# Substitutions in a nanobody designed against a rodent interleukin

The starting design was a 112-residue nanobody (VHH) modelled against an interleukin family protein from Muroidea. Residues are numbered sequentially along each chain, without an antibody numbering scheme.

Target sequence: MKAQCASRWLLGMVFVLCSVHIYSLRRCLVSVDMRLLEKSFQEIRRTLQTKDTFKNVTILSTLENLRSIKPVDVCCVTNNLLTFYRDRVFKDHQETSLEVVRRISRIANSFLHMQKTLEQCVHRQCHCSQEATNATRTIHDNYNQLEVSSAALKSLGELNIFLAWIDRNHQETSAT

Starting nanobody: EVQLVESGGGLVQAGGSLRLSCVASGITISDNPMAWYRQPPGNERDWVATIIPDIIFYADSVKGRFTVSRDNAKNTLYLQMNSLEPEDTATYYCWDEAREIWGQGTLVTVSS

The two are predicted to dock like this:
């Protein structure tokens, strides 16, 4: 709908419909409990980061550099990173510690819920700008430059970067 | 009422195979994190494997020998156990991680 709004605008009536959809997009993840998600990550952060031998590299580096972002790009980047963690990071990581597996499971389940919530809210409206596409592609390139188990471990350790991105770009996701 | 019911346990010779089933009722398991645990006689429950729709983790002791799968049409979780060893003797439990619900368990005995 956002892409249709942007590509199909006509006289002033179209702008009213676009405004309503933009506001709905920002509210898509307001129900997500970011505190629980952050807690689950913090409980395993040290364990993951002490095993990371590539501390001079940041896989999510381009996410830190996205400063000005349109509402449609927030949806796109969020969805692309949720997909990246679901399809690459969680699948590539091999973990045998129950304590770590339980926390990863909670995080992965929260990400699946976020992605379903986002899909229902703004289905077919998450079109990426070239900047967002380039940022996502660079993340995949950074990931592919490391041995797969090292890349997955490092990306899990960088969850603080992604979680901060979600929190910053979805304002008051845990507000009462 | 939400229930998880395990079946498929029994007596098997070392080196043999079994397939355990966990049928869910009152919930749909297709999008839930699910797990298998086992409790050897006189011991605490040990984690075996976790499945998060498309993501699977295995304990070291079973990796390569056990396979978790899910049949969403039957609302059923499976544990295929190959190359069984006497140390695999335990009551096996299905676990719905999000709801923190255990099944009743199914006993597997592996004879040497």
């Amino acid at each position: 709908m956002k892409a249709q709004c942007a590509s199909r605008w006509l006289l002033g009536m179209v702008f009213v419909l676009c405004s309503v959809h933009i506001y709905s997009l920002r509210r898509c993840l307001v129900s997500v409990d970011m505190r629980l998600l952050e807690k689950s990550f913090q409980e395993i952060r040290r364990t993951l980061q002490t095993k990371d031998t590539f501390k001079n590299v940041t896989i999510l580096s381009t996410l830190e550099n996205l400063r000005s972002i349109k509402p449609v790009d927030v949806c796109c980047v969020t969805n692309n990173l949720l997909t990246f963690y679901r399809d690459r990071v969680f699948k590539d990581h091999q973990e045998t510690s129950l304590e770590v597996v339980r926390r990863i499971s909670r995080i992965a389940n929260s990400f699946l819920h976020m992605q379903k919530t986002l899909e229902q809210c703004v289905h077919r409206q998450c079109h990426c700008s070239q900047e967002a596409t380039n940022a996502t592609r660079t993340i995949h390139d950074n990931y592919n430059q490391l041995e797969v188990s090292s890349a997955a471990l490092k990306s899990l350790g960088e969850l603080n970067i992604f979680l901060a991105w979600i929190d910053r770009n979805h304002q008051e996701t845990s507000a009462t | 009422e939400v229930q998880l019911v395990e079946s498929g346990g029994g007596l098997v010779q070392a080196g043999g195979s079994l397939r355990l089933s966990c049928v869910a009722s009152g919930i749909t398991i297709s999008d839930n994190p699910m797990a298998w645990y086992r409790q050897p006689p006189g011991n605490e429950r040990d984690w075996v494997a976790t499945i998060i729709p498309d993501i699977i983790f295995y304990a070291d002791s079973v990796k390569g020998r056990f396979t978790v799968s899910r049949d969403n049409a039957k609302n059923t979780l499976y544990l295929q156990m190959n190359s069984l060893e006497p140390e695999d003797t335990a009551t096996y439990y299905c676990w719905d991680e999000a709801r923190e619900i255990w099944g009743q368990g199914t006993l597997v005995t592996v004879s040497s």

The nanobody lay across a helical surface and an adjoining loop, target residues H93 to T96. In CDR2, T50 rested on target V101, I52 on S105 and A108, P53 on L112, I55 on F90, and F57 on H93, E95, V101 and I104. In CDR1, D31 formed a salt bridge with target K116 and P33 met N109, while E97 in CDR3 hydrogen-bonded to target S105.

The framework also took part. W47 covered target T96, L98 and V101, D60 touched T96, and Y37 and K63 hydrogen-bonded to target R102 and Q94, respectively.

All structures and binding effects described here were computed and would need experiments to confirm them. Each variant was made from, and compared with, the current lead, initially the starting design.

## D54V

D54V in CDR2 lowered predicted affinity. The aspartate had only grazed target K91, whereas valine rested against R86 and K91. Binder E97 traded its hydrogen bond with target S105 for a salt bridge with R102, and binder F57 lost contact with target H93. Removing a negative charge beside basic residues may have outweighed the added packing.

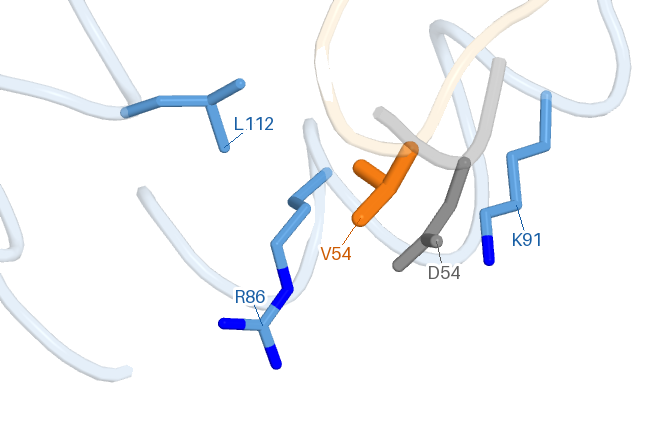
D54V near target R86, K91 and L112, with the old side chain in gray, the new one in orange and target residues in blue. In every panel, a dashed line is a polar contact in that particular model; a bond that most other predictions lack is treated as absent in the text.

## D31E

D31E in CDR1 was predicted to be harmless but brought no gain. Glutamate kept the salt bridge with target K116, suggesting that this pairing tolerated a longer acidic side chain. The current lead kept D31.

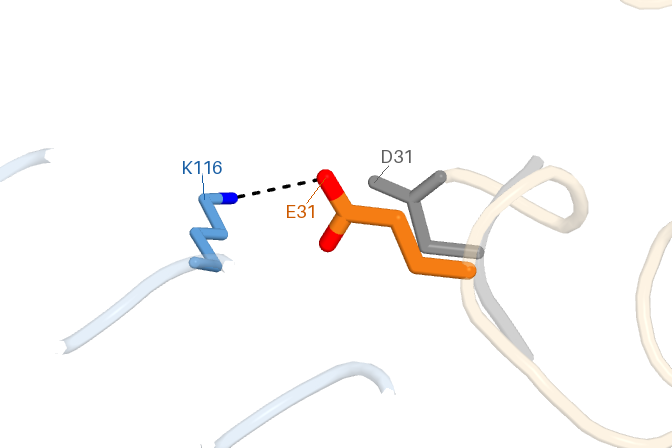
D31E beside target K116.

## A98G

A98G in CDR3 left predicted affinity about the same. Neither alanine nor glycine touched the target consistently, so the methyl group probably contributed little. The substitution was not retained.

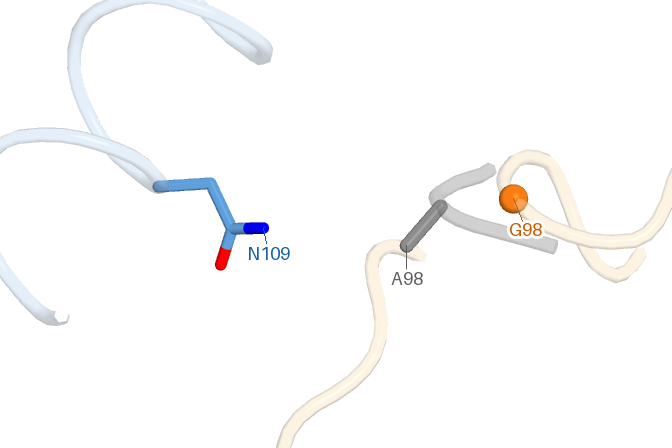
A98G shown with target N109.

## F57Q

F57Q in CDR2 scored far below the current lead. Phenylalanine had spanned target H93 and E95 in the loop and V101 and I104 on the helix. With glutamine, the complex could not be modelled reliably. A flexible amide was probably a poor replacement for a broad nonpolar ring.

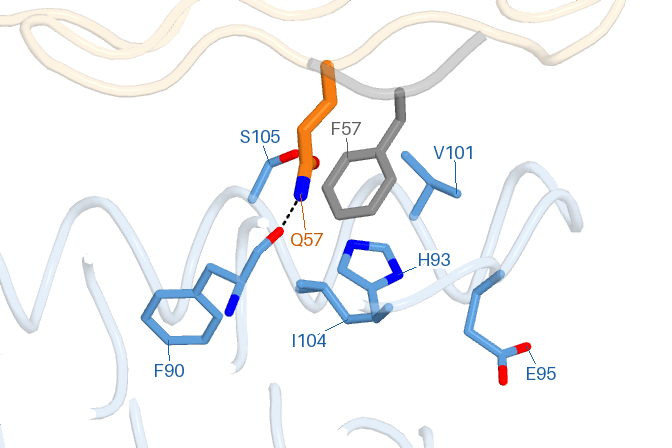
F57Q with target F90, H93, E95, V101, I104 and S105.

## D54T

D54T came out far behind in the prediction. Threonine brushed target R86 and K91, where aspartate had brushed K91, and binder E97 lost its hydrogen bond to target S105. As with valine, the missing charge may have mattered, but these small contact changes did not explain so large a drop.

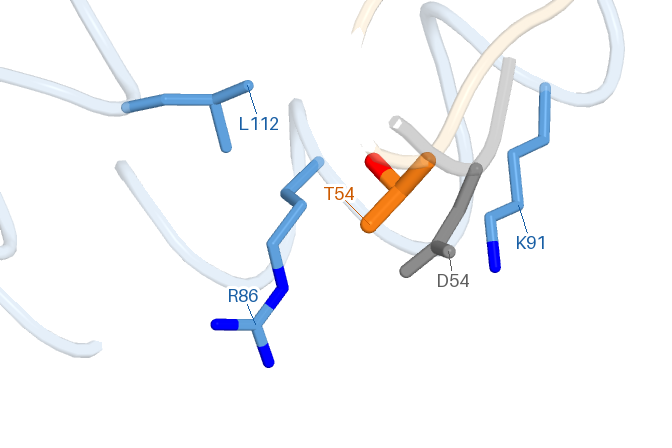
D54T near target R86, K91 and L112.

## E97Y

Predicted affinity fell sharply with E97Y in CDR3. Glutamate had hydrogen-bonded to target S105, and the tyrosine variant had no dependable placement on the target. Either the ring's bulk or the loss of an acid near target R102 could have been responsible.

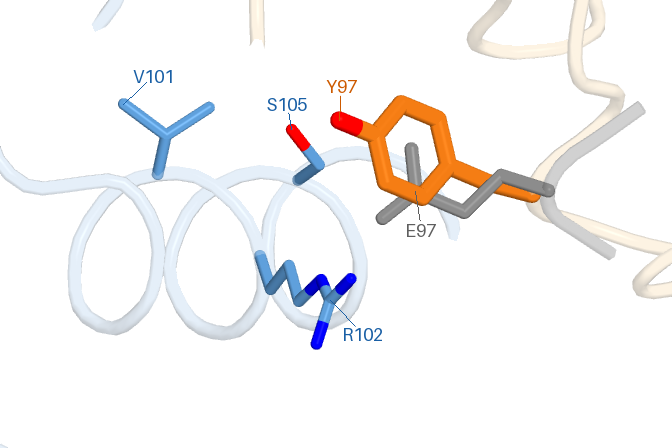
E97Y with target V101, R102 and S105.

## F57S

F57S in CDR2 was predicted to be very harmful. As with glutamine, the binding arrangement became uncertain. Serine was presumably too small and polar to replace the ring's contacts with target H93, E95, V101 and I104.

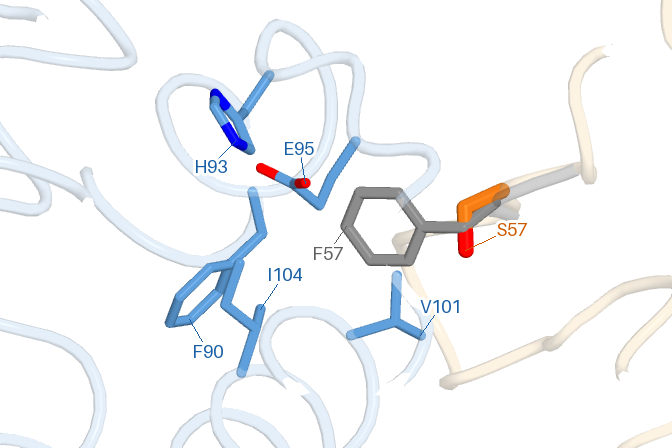
F57S, laid onto the earlier design's pose, with target F90, H93, E95, V101 and I104.

## I52Y

I52Y in CDR2 scored far below the current lead. Isoleucine had sat on target S105 and A108, while tyrosine lay against A108 and N109. The binder's F57, K63 and E97 lost their contacts with target H93, Q94 and S105, respectively, although E97 gained a salt bridge with R102. The ring may have been too large to sit close to the helix without shifting the nanobody.

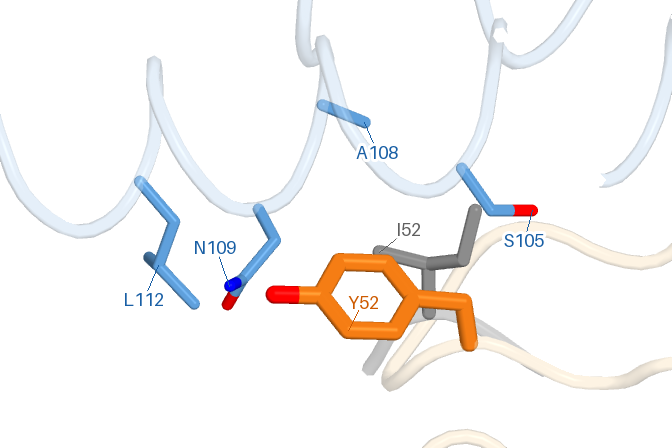
I52Y against target S105, A108, N109 and L112.

## I55M

With I55M in CDR2, predicted affinity fell. Methionine still met target F90, but the contacts with target H93, Q94 and S105 disappeared, as they had with I52Y. Binder D31 gained contact with target L112, and binder E97 paired with target R102. The longer, more flexible side chain may have seated the loop less well than branched isoleucine.

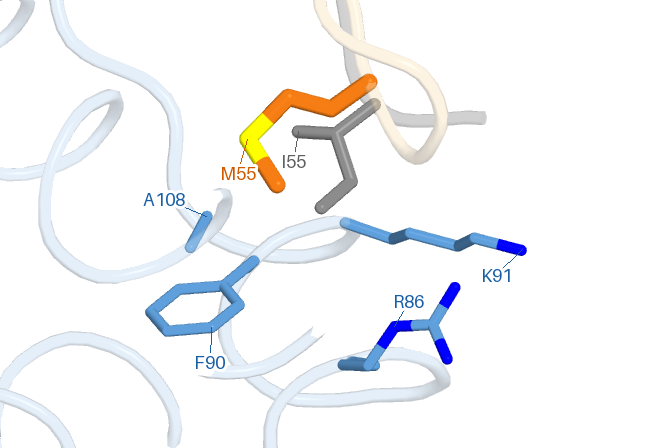
I55M with target R86, F90, K91 and A108.

## D31R

D31R in CDR1 came out behind in the prediction. The salt bridge with target K116 gave way to a positive charge close to that lysine. Given the neutral result for glutamate, electrostatic repulsion was the likely cause.

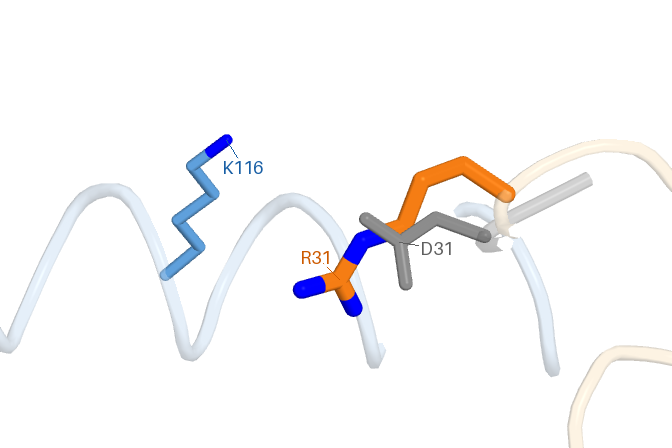
D31R beside target K116.

## P33L

P33L in CDR1 scored level with the current lead and was not retained. Leucine contacted target S105 in place of N109. Binder I55 gained contact with target K91, and binder E97 switched from target S105 to a salt bridge with R106. However, binder T50 and F57 lost contact with target V101 and H93, respectively, so gains and losses may have cancelled.

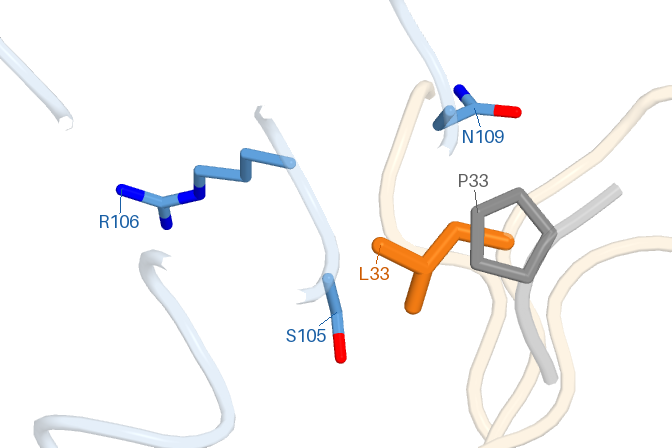
P33L with target S105, R106 and N109.

## F57R

Predicted affinity dropped steeply with F57R in CDR2. No reliable bound arrangement emerged to replace the phenylalanine's fit between the target loop and helix. Glutamine, serine and arginine differ widely in size, so their shared outcome suggested a need for nonpolar, perhaps aromatic, surface against target V101 and I104.

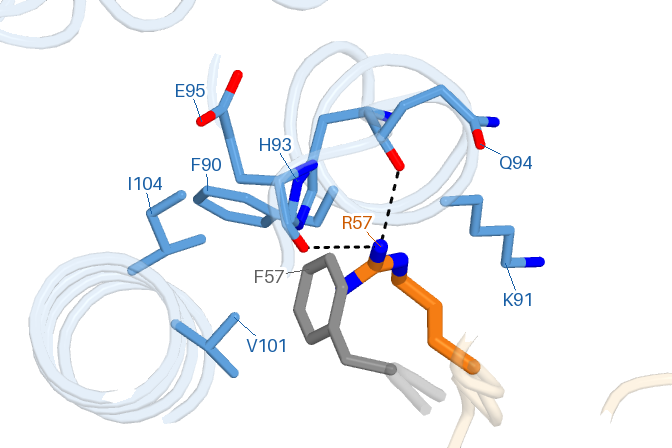
F57R with target F90, K91, H93, Q94, E95, V101 and I104.

## I52D

I52D in CDR2 was predicted to be harmful. Aspartate hydrogen-bonded to target N109 but gave up the packing on S105 and A108. Binder P33 also lost target N109, and binder E97 lost target S105. Taken with the tyrosine result, this suggested that the site preferred a medium-sized aliphatic side chain.

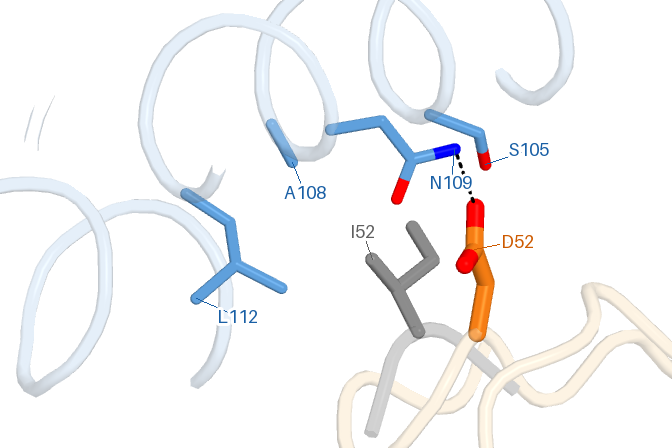
I52D against target S105, A108, N109 and L112.

## T50A

T50A in CDR2 scored below the current lead. Threonine had rested on target V101, whereas alanine only skimmed V101 and S105, and the hydrogen bond from binder E97 to target S105 was lost. The shorter side chain probably left the interface underfilled.

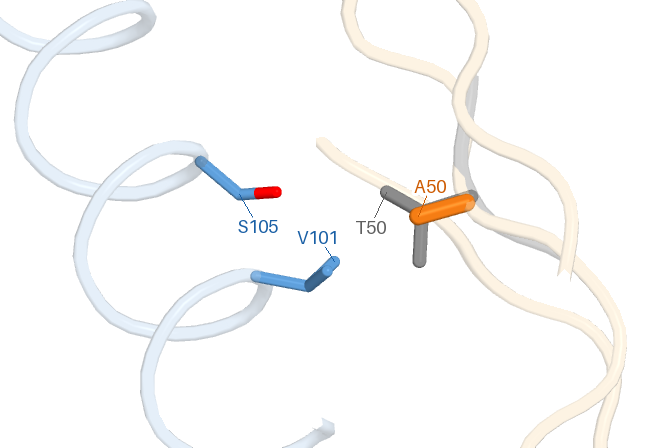
T50A near target V101 and S105.

## P33I

P33I in CDR1 raised predicted affinity, and the variant became the current lead. Isoleucine kept proline's contact with target N109 and extended it to S105 and R106. Binder E97 exchanged its hydrogen bond with target S105 for salt bridges with R102 and R106. Since leucine had brought no gain, the benefit probably depended on shape, with branching near the backbone suiting this stretch of helix.

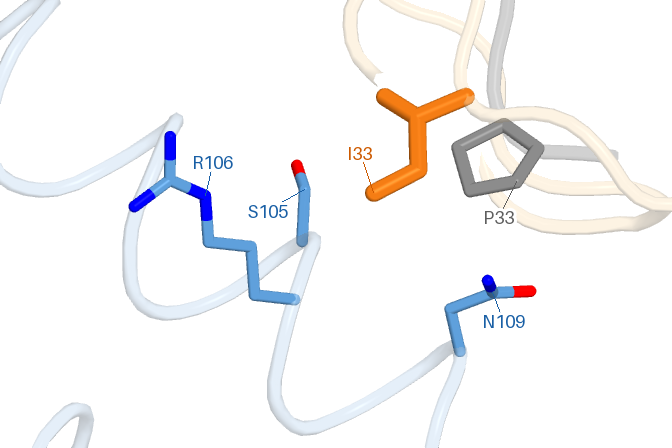
P33I with target S105, R106 and N109.

## P53D

P53D in CDR2 came out ahead in the prediction and joined P33I in the current lead. Aspartate lay against target L112, as proline had, while a salt bridge that binder D54 had by then formed with target R86 was lost. The contacts did not explain the gain. Added negative charge near a basic surface, or a freer loop backbone, may have helped.

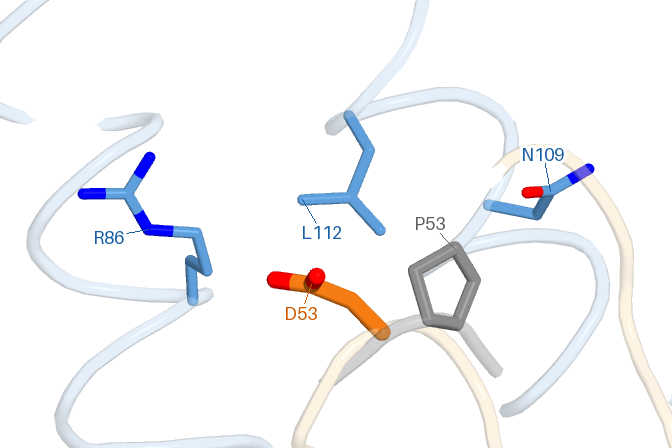
P53D with target R86, N109 and L112.

## D54T revisited

D54T, now made on the P33I+P53D design, left predicted affinity about the same and was not retained. The salt bridge with target K91 became a hydrogen bond. The same substitution had been predicted to be very harmful in the starting design, so its effect depended on context. Neighbouring binder D53 may have supplied enough negative charge to compensate.

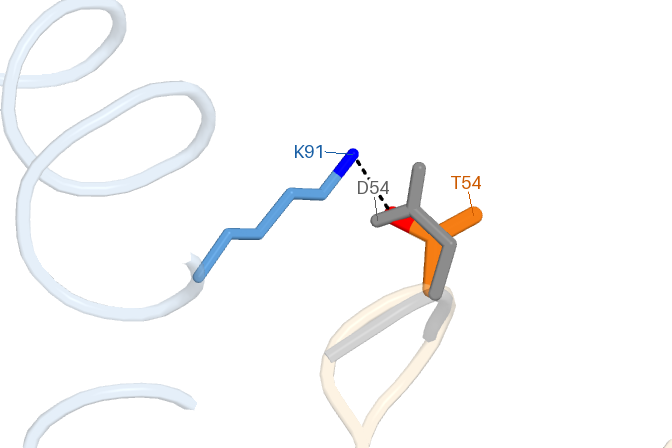
D54T beside target K91.

## The final design

The best design overall was P33I+P53D. Its predicted affinity was far above that of the starting design, and its interface was modelled with confidence.

Final nanobody: EVQLVESGGGLVQAGGSLRLSCVASGITISDNIMAWYRQPPGNERDWVATIIDDIIFYADSVKGRFTVSRDNAKNTLYLQMNSLEPEDTATYYCWDEAREIWGQGTLVTVSS

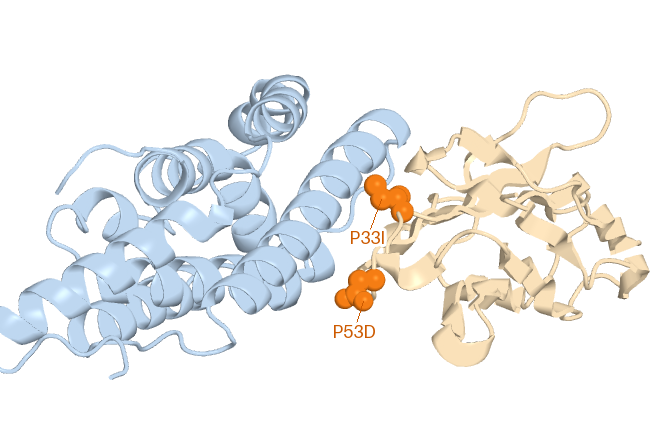
The final complex, with the target in pale blue, the binder in pale orange and the side chains that differ from the start as orange spheres.

## What the predictions favored against this target

The predictions favored a closely fitted, largely nonpolar centre. Binder F57 bridged the target loop and the V101 and I104 patch, supported by W47 and T50 on target V101. Isoleucine suited binder positions 33 and 52, along the helix around target S105 and N109, and position 55, against target F90 and K91. Framework D60 and K63 met the target loop at T96 and Q94, although they and W47 were never varied.

Around this centre, acidic side chains complemented the target's basic residues. Binder E97 paired with target R102 and R106, and binder D54 with target K91. Aspartate was also favored over proline at binder position 53, and once it and I33 were present, position 54 tolerated threonine. An acid at binder position 31 was preferred to arginine, although its salt bridge with target K116 was not among the final contacts.

The changes to avoid in the binder were polar or charged replacements for F57, tyrosine at 52 or 97, aspartate at 52, methionine at 55, alanine at 50, a positive charge facing target K116, and loss of the acid at 54 in the starting loop. A new contact alone was a poor guide, since salt bridges from binder E97 appeared in variants whose predicted affinity rose, fell or stayed level.